Side-chain replacements in a nanobody against a helix-turn-helix protein

The site on this helix-turn-helix protein from the Rhizobium/Agrobacterium group mixes leucine and isoleucine side chains with arginines and acidic residues. A binder must cover the nonpolar surface while accommodating charges of both signs.

Target sequence: MGHVHRSTLEINMDQIKFEDAPTGAETRTGVSVRIARIAKGYSLEDLAIATGLTEAEILAVEDGLTVDAHHVQRIEHALS

Starting nanobody (VHH), 118 residues: QVQLQESGGGLVQAGGSLRLSCAASAASISGYRVGWYRQAPGKERAAAAAAYSDGTTAAADSVKGRFTISRDNAKNTVYLQMNSLKPEDTAVYYCAASSDSGAEYDYWGQGTQVTVSS

Structure prediction before any mutation:
């Protein structure tokens, strides 16, 4: 049984598979965006309307697939 | 609950193609968001492509037009078709799954090595 460690680690140990693989900044930002959207109860369609982005563009940000800072900024602003 | 196993990796020359498979077991992959991630030596893990339960797909800008993710729910498998491979695509490729409402991917495969020689 494996478990992904968070970047701010508690010291636990040798038995964890799938260990502290570093996660890139785009993925971390995307996870934060997804968490925020879900917490506000927005659908992808709701966020698309609020941002003027397509659902595909939003998904690309949430899954860390895009480096387009303008898309990230519009989404973060709409969720703030 | 769902268990994932990648296959299809290997050594290929630049310009070549590979198709990776992510076979799911212990539960149906239907209804899951599935992503492909990759990690090159000394680099952070990065998303390469994702497929959603509604049929929507996306690919990272660095691989757009070259990588295509697809899902076959009847075979309980997700594929990553990789064309026009470059040496910088060399990495261990992982598939991962979560519900569409999940913030992070909960289930990960063990990885399959892709090596692209120049």
């Amino acid at each position: 049984m494996g478990h992904v460690h968070r970047s701010t680690l508690e010291i636990n140990m040798d038995q964890i598979k799938f260990e502290d693989a570093p996660t890139g900044a785009e993925t971390r930002t995307g996870v934060s965006v997804r968490i925020a959207r879900i917490a506000k109860g927005y659908s992808l369609e709701d966020l698309a309307i609020a941002t003027g982005l397509t659902e595909a563009e939003i998904l690309a940000v949430e899954d860390g697939l895009t480096v387009d800072a303008h898309h990230v900024q519009r989404i973060e602003h709409a969720l703030s | 609950q769902v268990q994932l196993q990648e296959s299809g990796g290997g050594l290929v020359q630049a310009g070549g193609s590979l198709r990776l498979s992510c076979a799911a077991s212990a539960a149906s992959i239907s209804g899951y968001r599935v992503g492909w991630y990759r990690q090159a030596p000394g680099k952070e893990r990065a998303a390469a492509a994702a497929a959603y339960s509604d049929g929507t797909t996306a690919a990272a800008d660095s691989v757009k037009g070259r990588f295509t993710i697809s899902r076959d729910n009847a075979k309980n498998t997700v594929y990553l078709q990789m064309n026009s491979l470059k040496p910088e695509d060399t990495a261990v490729y992982y598939c991962a799954a979560s519900s569409d409402s999940g913030a992070e991917y909960d289930y990960w495969g063990q990885g399959t090595q892709v090596t692209v020689s120049s």

All structures and changes in binding are computed, and none has been checked by experiment. Numbering is sequential along each chain rather than by an antibody scheme. Each step modifies the incumbent, the best design so far, and is compared with it.

Step 1. S101F replaces a CDR3 serine that only grazes target I38. The replacement is predicted to leave the interaction with the target about the same. F101 rests against target L59, while binder Y105 loses its hydrogen bond to target D63. The added nonpolar contact brings no evident net benefit, and the starting design remains the incumbent.

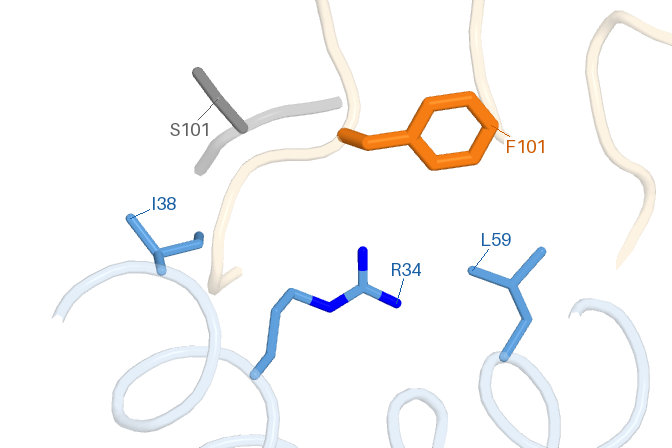
S101F near target R34, I38 and L59, with the old side chain gray, the new one orange and target residues blue. Each close-up shows one of several predicted models, with close polar atoms joined by dashes; the discussion ignores those that don't recur across predictions.

Step 2. Y52R replaces a CDR2 tyrosine that contacts target L59 and D63 and hydrogen-bonds to the latter. By the model's reckoning, the variant is a stronger binder, and it becomes the incumbent. R52 lies against target L44 and L59, despite the like charge of target R37 nearby. Binder A50 and A58 also gain contact with target L59, and binder T56 with target E55. Arginine's long, flexible chain probably lets CDR2 settle more closely on the leucines.

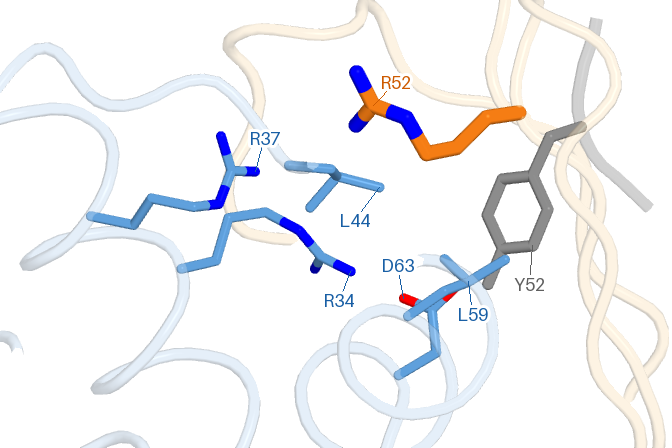
Y52R with target R34, R37, L44, L59 and D63.

Step 3. D54E lengthens a CDR2 acid that sits near the similarly charged target E55. With it applied, predicted binding is maintained, and the incumbent stays. E54 remains close to the same carboxylate, so the extra methylene apparently does little to any repulsion.

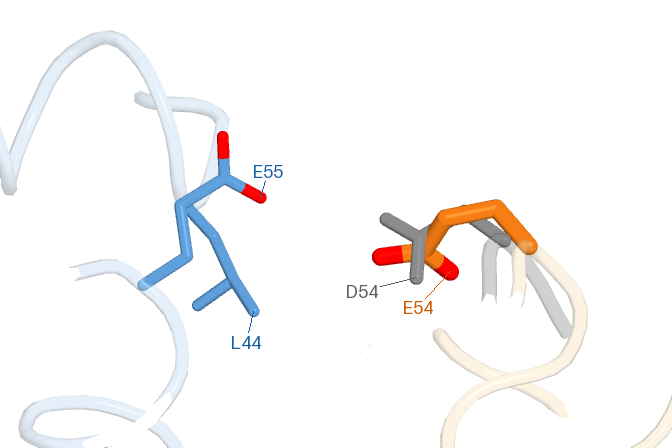
D54E with target L44 and E55.

Step 4. T56K+A59S alters CDR2, where T56 lies against target E55, A56 and L59, and A59 brushes target L65. The pair renders the binder far less sticky in the prediction and is discarded. No reliable pose emerges, so new contacts cannot be read. Lysine may fit poorly where the compact threonine sat, but its effect is inseparable from that of A59S.

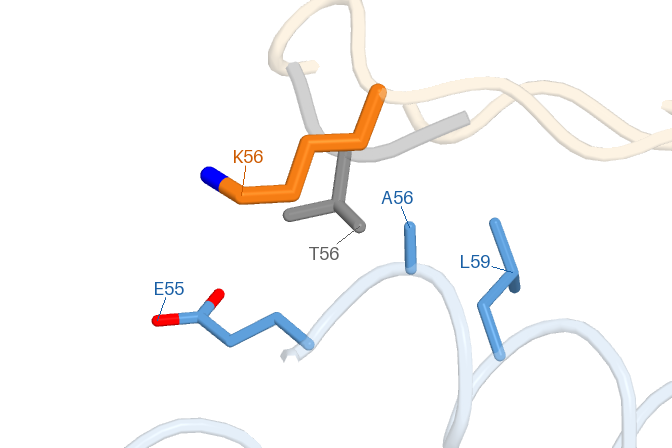
T56K with target E55, A56 and L59.

Step 5. T57S+G102S replaces a CDR2 threonine in slight contact with target A56 and L59 and a CDR3 glycine that skims target R34. The pair is predicted to strengthen the interaction and is carried forward. S57 keeps the same light contacts, S102 brushes target R34 and I38, and the pose shifts, taking binder A58 off target L59. These contacts do not explain the gain, and neither replacement can be credited alone.

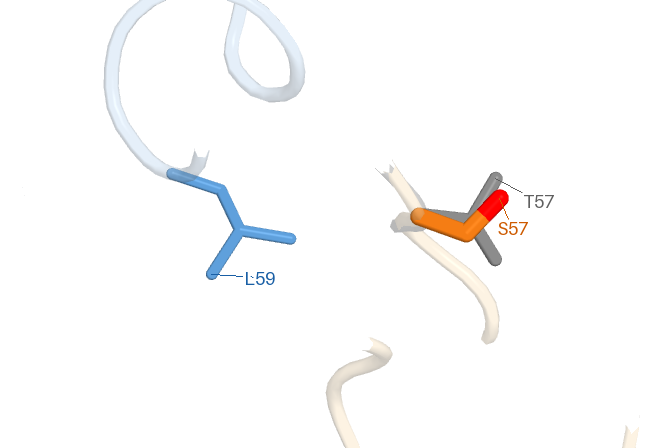
T57S with target L59.

Step 6. A58S adds a hydroxyl to a CDR2 alanine that now rests on target A60. The model rates the variant a weaker binder than the incumbent, which is retained. S58 still meets target A60, but binder A50 loses contact with target L59. A polar group may sit poorly on this nonpolar patch and disturb neighboring packing.

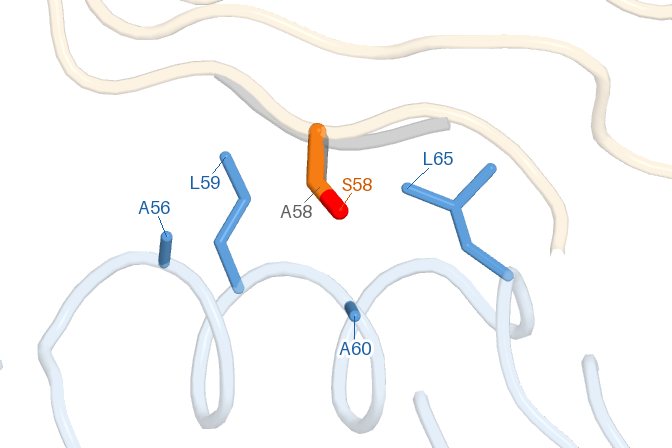
A58S with target A56, L59, A60 and L65.

Step 7. R52Y restores the original tyrosine in place of the arginine that covers target L44 and L59 near target R37. Predicted binding is greatly reduced, and R52 stays. Y52 recovers its hydrogen bond to target D63 and touches target L59, but not L44. The pose shifts, binder A50 leaves target L59 and D63, and binder R33 no longer lies against target R34. As in step 2, close packing across the region seems worth more than this hydrogen bond.

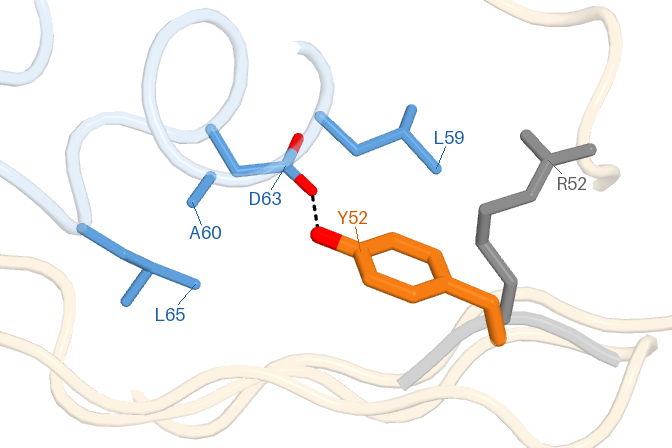
R52Y with target L59, A60, D63 and L65, the old binder laid onto the new pose.

Step 8. S101D puts an acid in place of the CDR3 serine that grazes target I38. It makes the binder stickier in the model, and the variant becomes the incumbent. D101 forms a salt bridge with target R37 and sits against target I38, while binder W108 gains contact with target E19. Charge pairing, which neither serine nor phenylalanine offers, is the likely reason. The carboxylate may also ease repulsion between target R37 and binder R52.

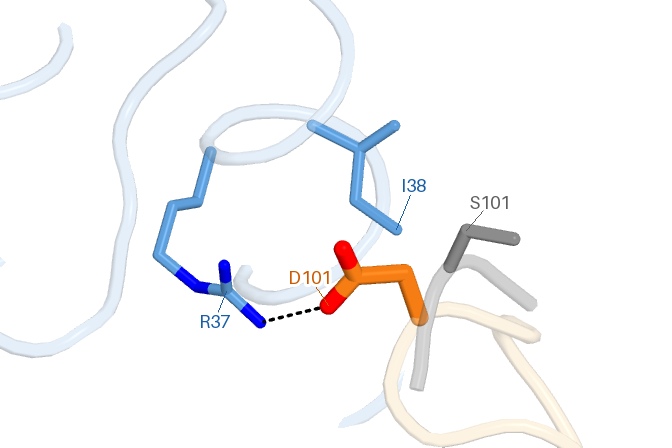
S101D with target R37 and I38.

Step 9. A58P+S102K replaces the alanine on target A60 and a serine that lightly touches target R34. The pair is expected to weaken the interaction greatly and is dropped. In a shifted pose, P58 meets target L65, K102 only skims target R34, and binder A50 leaves target L59. Proline may distort the CDR2 backbone, or lysine may be unwelcome beside an arginine; the two causes cannot be separated.

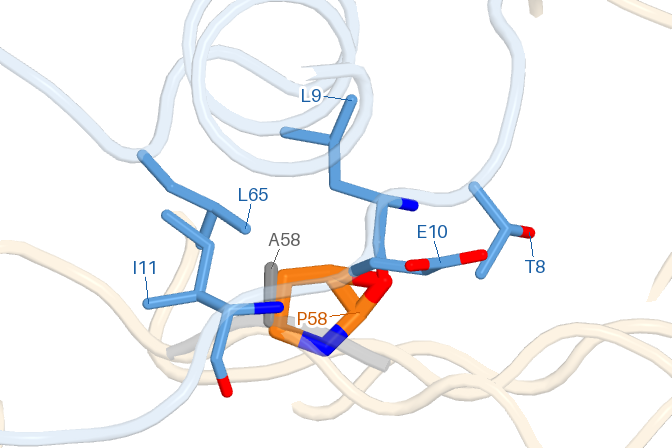
A58P with target T8, L9, E10, I11 and L65, the old binder laid onto the new pose.

Step 10. Y105F removes the hydroxyl from a CDR3 tyrosine that lies against target D63 and hydrogen-bonds to it. By the model's estimate, the variant binds about as well as the incumbent, which keeps its place. F105 preserves the ring contact, although binder A50 loses target L59 and binder W108 loses target E19. The hydrogen bond appears dispensable, and those other contacts are evidently not decisive here.

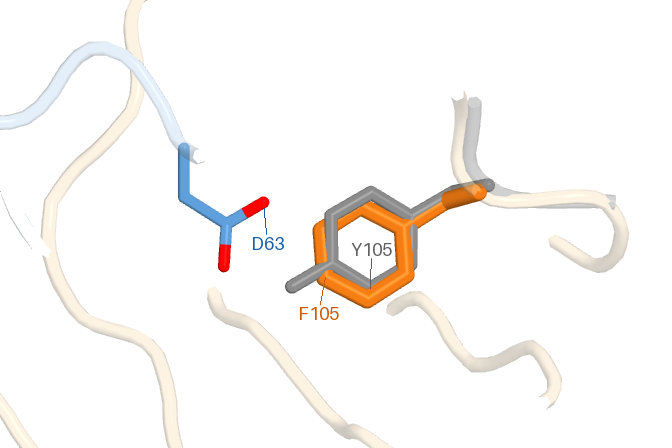
Y105F with target D63, the old binder laid onto the new pose.

Step 11. D106E extends a CDR3 acid that has marginal contact with target E19. Binding is predicted to hold steady, and the incumbent is unchanged. E106 makes no persistent contact with the target, consistent with a position at the edge of the interface.

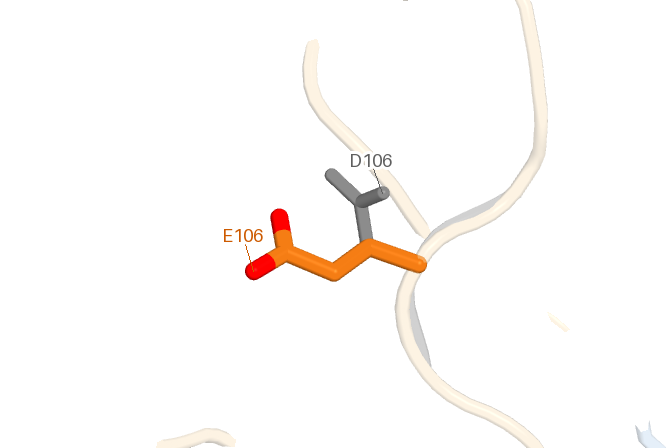
D106E, with no target residue close enough to be drawn.

Step 12. R52K+D101S replaces the arginine on target L44 and L59 and the aspartate that pairs with target R37 and touches target I38. Together they leave the binder much less sticky in the model and are not kept. K52 still covers both leucines, but S101 forms no salt bridge and hardly reaches target I38. Binder A50 loses target L59 and W108 loses target E19, while binder E44 gains a salt bridge to target R28 and A103 a contact with target R34. Step 8 suggests that removing D101 explains some of the loss; lysine's share is unknown.

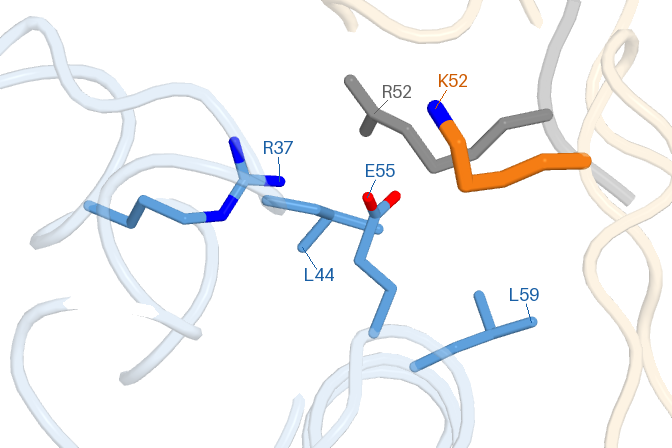
R52K with target R37, L44, E55 and L59.

Step 13. A58S+S102N changes the alanine resting on target A60 and the serine at the fringe of target R34. The pair is predicted to weaken the interaction sharply, so the incumbent stands. S58 and N102 touch the same residues as their predecessors, leaving the drop unexplained by contacts. A58S alone was unfavorable in step 6 and probably contributes, but that earlier design lacked D101, so the effect of S102N remains uncertain.

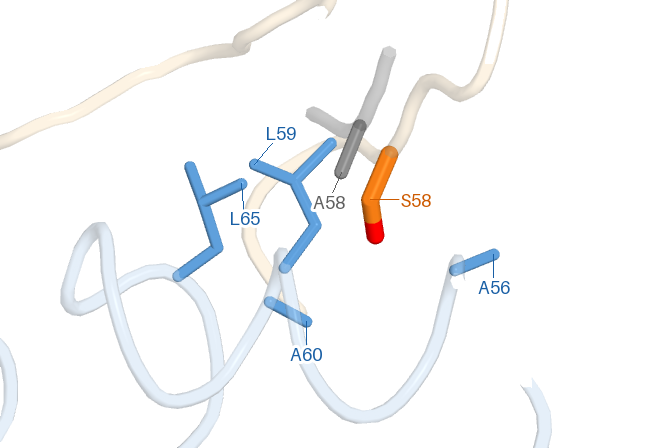
A58S with target A56, L59, A60 and L65.

Step 14. R33Y+D106S replaces the CDR1 arginine that forms a salt bridge with target D63 while lying against the like-charged target R34, along with the aspartate that grazes target E19. The model judges the variant a far weaker binder, and it is set aside. It has no dependable pose. Loss of the salt bridge is a plausible cause, since position 106 is peripheral, but neither replacement is tested alone.

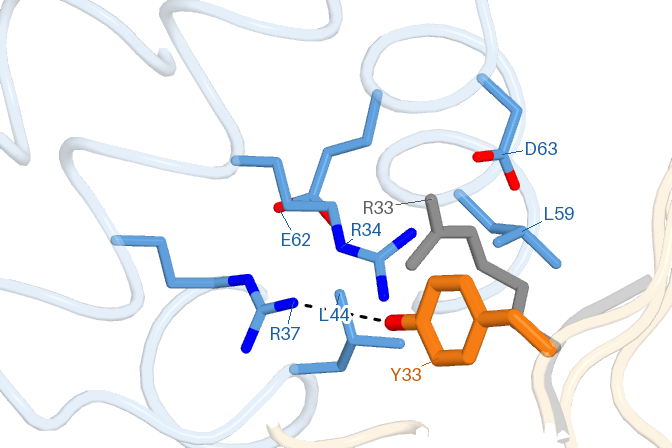
R33Y with target R34, R37, L44, L59, E62 and D63.

Step 15. A50D+A59S changes the CDR2 alanine that sits against target L59 and D63 and the one that brushes target L65. With both applied, expected binding falls steeply, and the incumbent is retained. The model cannot place this variant with confidence. Aspartate would bring a negative charge between a leucine and another carboxylate, though A59S, also present in step 4, may share responsibility.

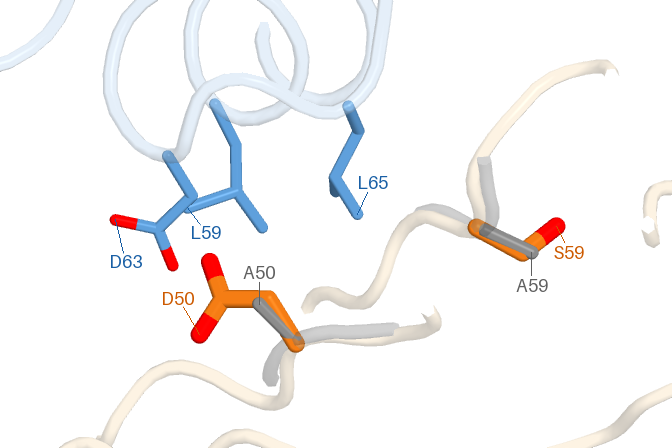
A50D+A59S with target L59, D63 and L65, the variant laid onto the earlier design's pose.

Step 16. A50E alone replaces the same alanine against target L59 and D63. It renders the binder far less sticky in the prediction and is not adopted. Again no trustworthy pose is found. An acid at this position is therefore sufficient for a large predicted loss, probably through crowding, burial of charge and repulsion from target D63.

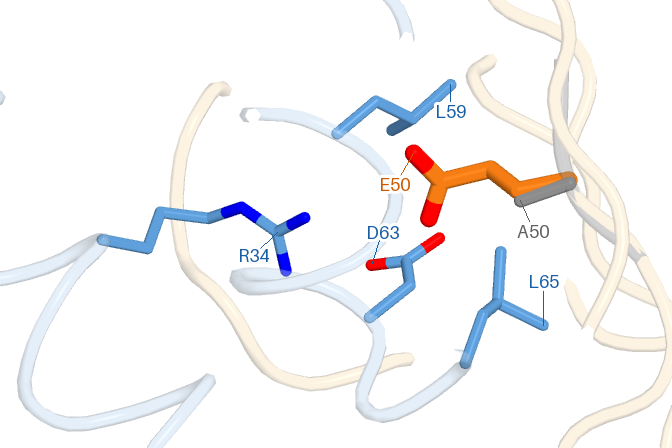
A50E with target R34, L59, D63 and L65, the variant laid onto the earlier design's pose.

Step 17. Y105R replaces the tyrosine whose ring and hydroxyl engage target D63. The replacement is predicted to weaken the interaction greatly, and Y105 stays. R105 forms a salt bridge with target E19 instead of engaging D63. Binder R33 loses its packing with target R34, and framework D61 loses its hydrogen bonds to the target L65 backbone and T66. Given the tolerance of phenylalanine, the aromatic ring probably helps seat the binder in a way the new ion pair cannot.

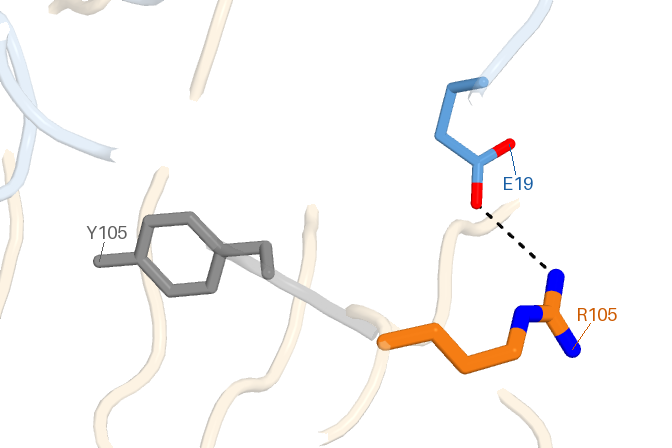
Y105R with target E19, the old binder laid onto the new pose.

Step 18. R33K+Y107R replaces the arginine that bridges to target D63 and lies against target R34, plus a CDR3 tyrosine with no lasting target contact. The variant is computed to be a weaker binder than the incumbent and is not kept. K33 retains the salt bridge and stays near target R34 without packing against it, while R107 finds no steady partner. Binder A58 gains contact with target L59, and S102 a backbone hydrogen bond to target R34. Arginine's flat guanidinium group may fit position 33 better, but Y107R could also contribute.

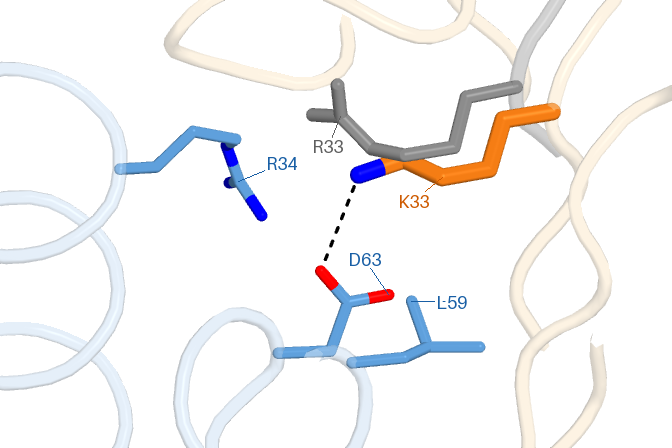
R33K with target R34, L59 and D63.

The best design is the incumbent from step 8, carrying Y52R+T57S+S101D+G102S. It is predicted to bind far better than the starting nanobody, and its interface is modelled with confidence.

Final sequence: QVQLQESGGGLVQAGGSLRLSCAASAASISGYRVGWYRQAPGKERAAAAAARSDGTSAAADSVKGRFTISRDNAKNTVYLQMNSLKPEDTAVYYCAASSDDSAEYDYWGQGTQVTVSS

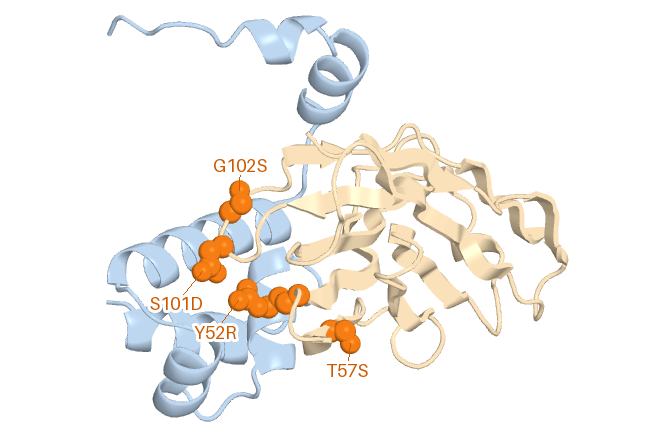
The final complex, with the target pale blue, the binder pale orange and side chains that differ from the start as orange spheres.

The predictions favor a binder that covers target L44 and L59 closely and pairs with the charges beside them. The best-supported choices are arginine over tyrosine at binder position 52, aspartate at 101 opposite target R37, and an aromatic ring at 105 against target D63, with the hydroxyl optional. Alanine suits the close contacts at 50 and 58. R33, bridging to target D63, and T56, against target E55 and A56, appear worth keeping, and S57 and S102 are favored together, although all this evidence comes from paired replacements. Framework E44, A47, A60 and D61 extend the interface to the target loops around G24 and L65 but remain untested.

The predictions disfavor an acid at binder position 50, serine at 58 and arginine at 105, while exchanging aspartate for glutamate at 54 or 106 makes little difference. On this target, a new salt bridge appears useful only when the surrounding packing is preserved.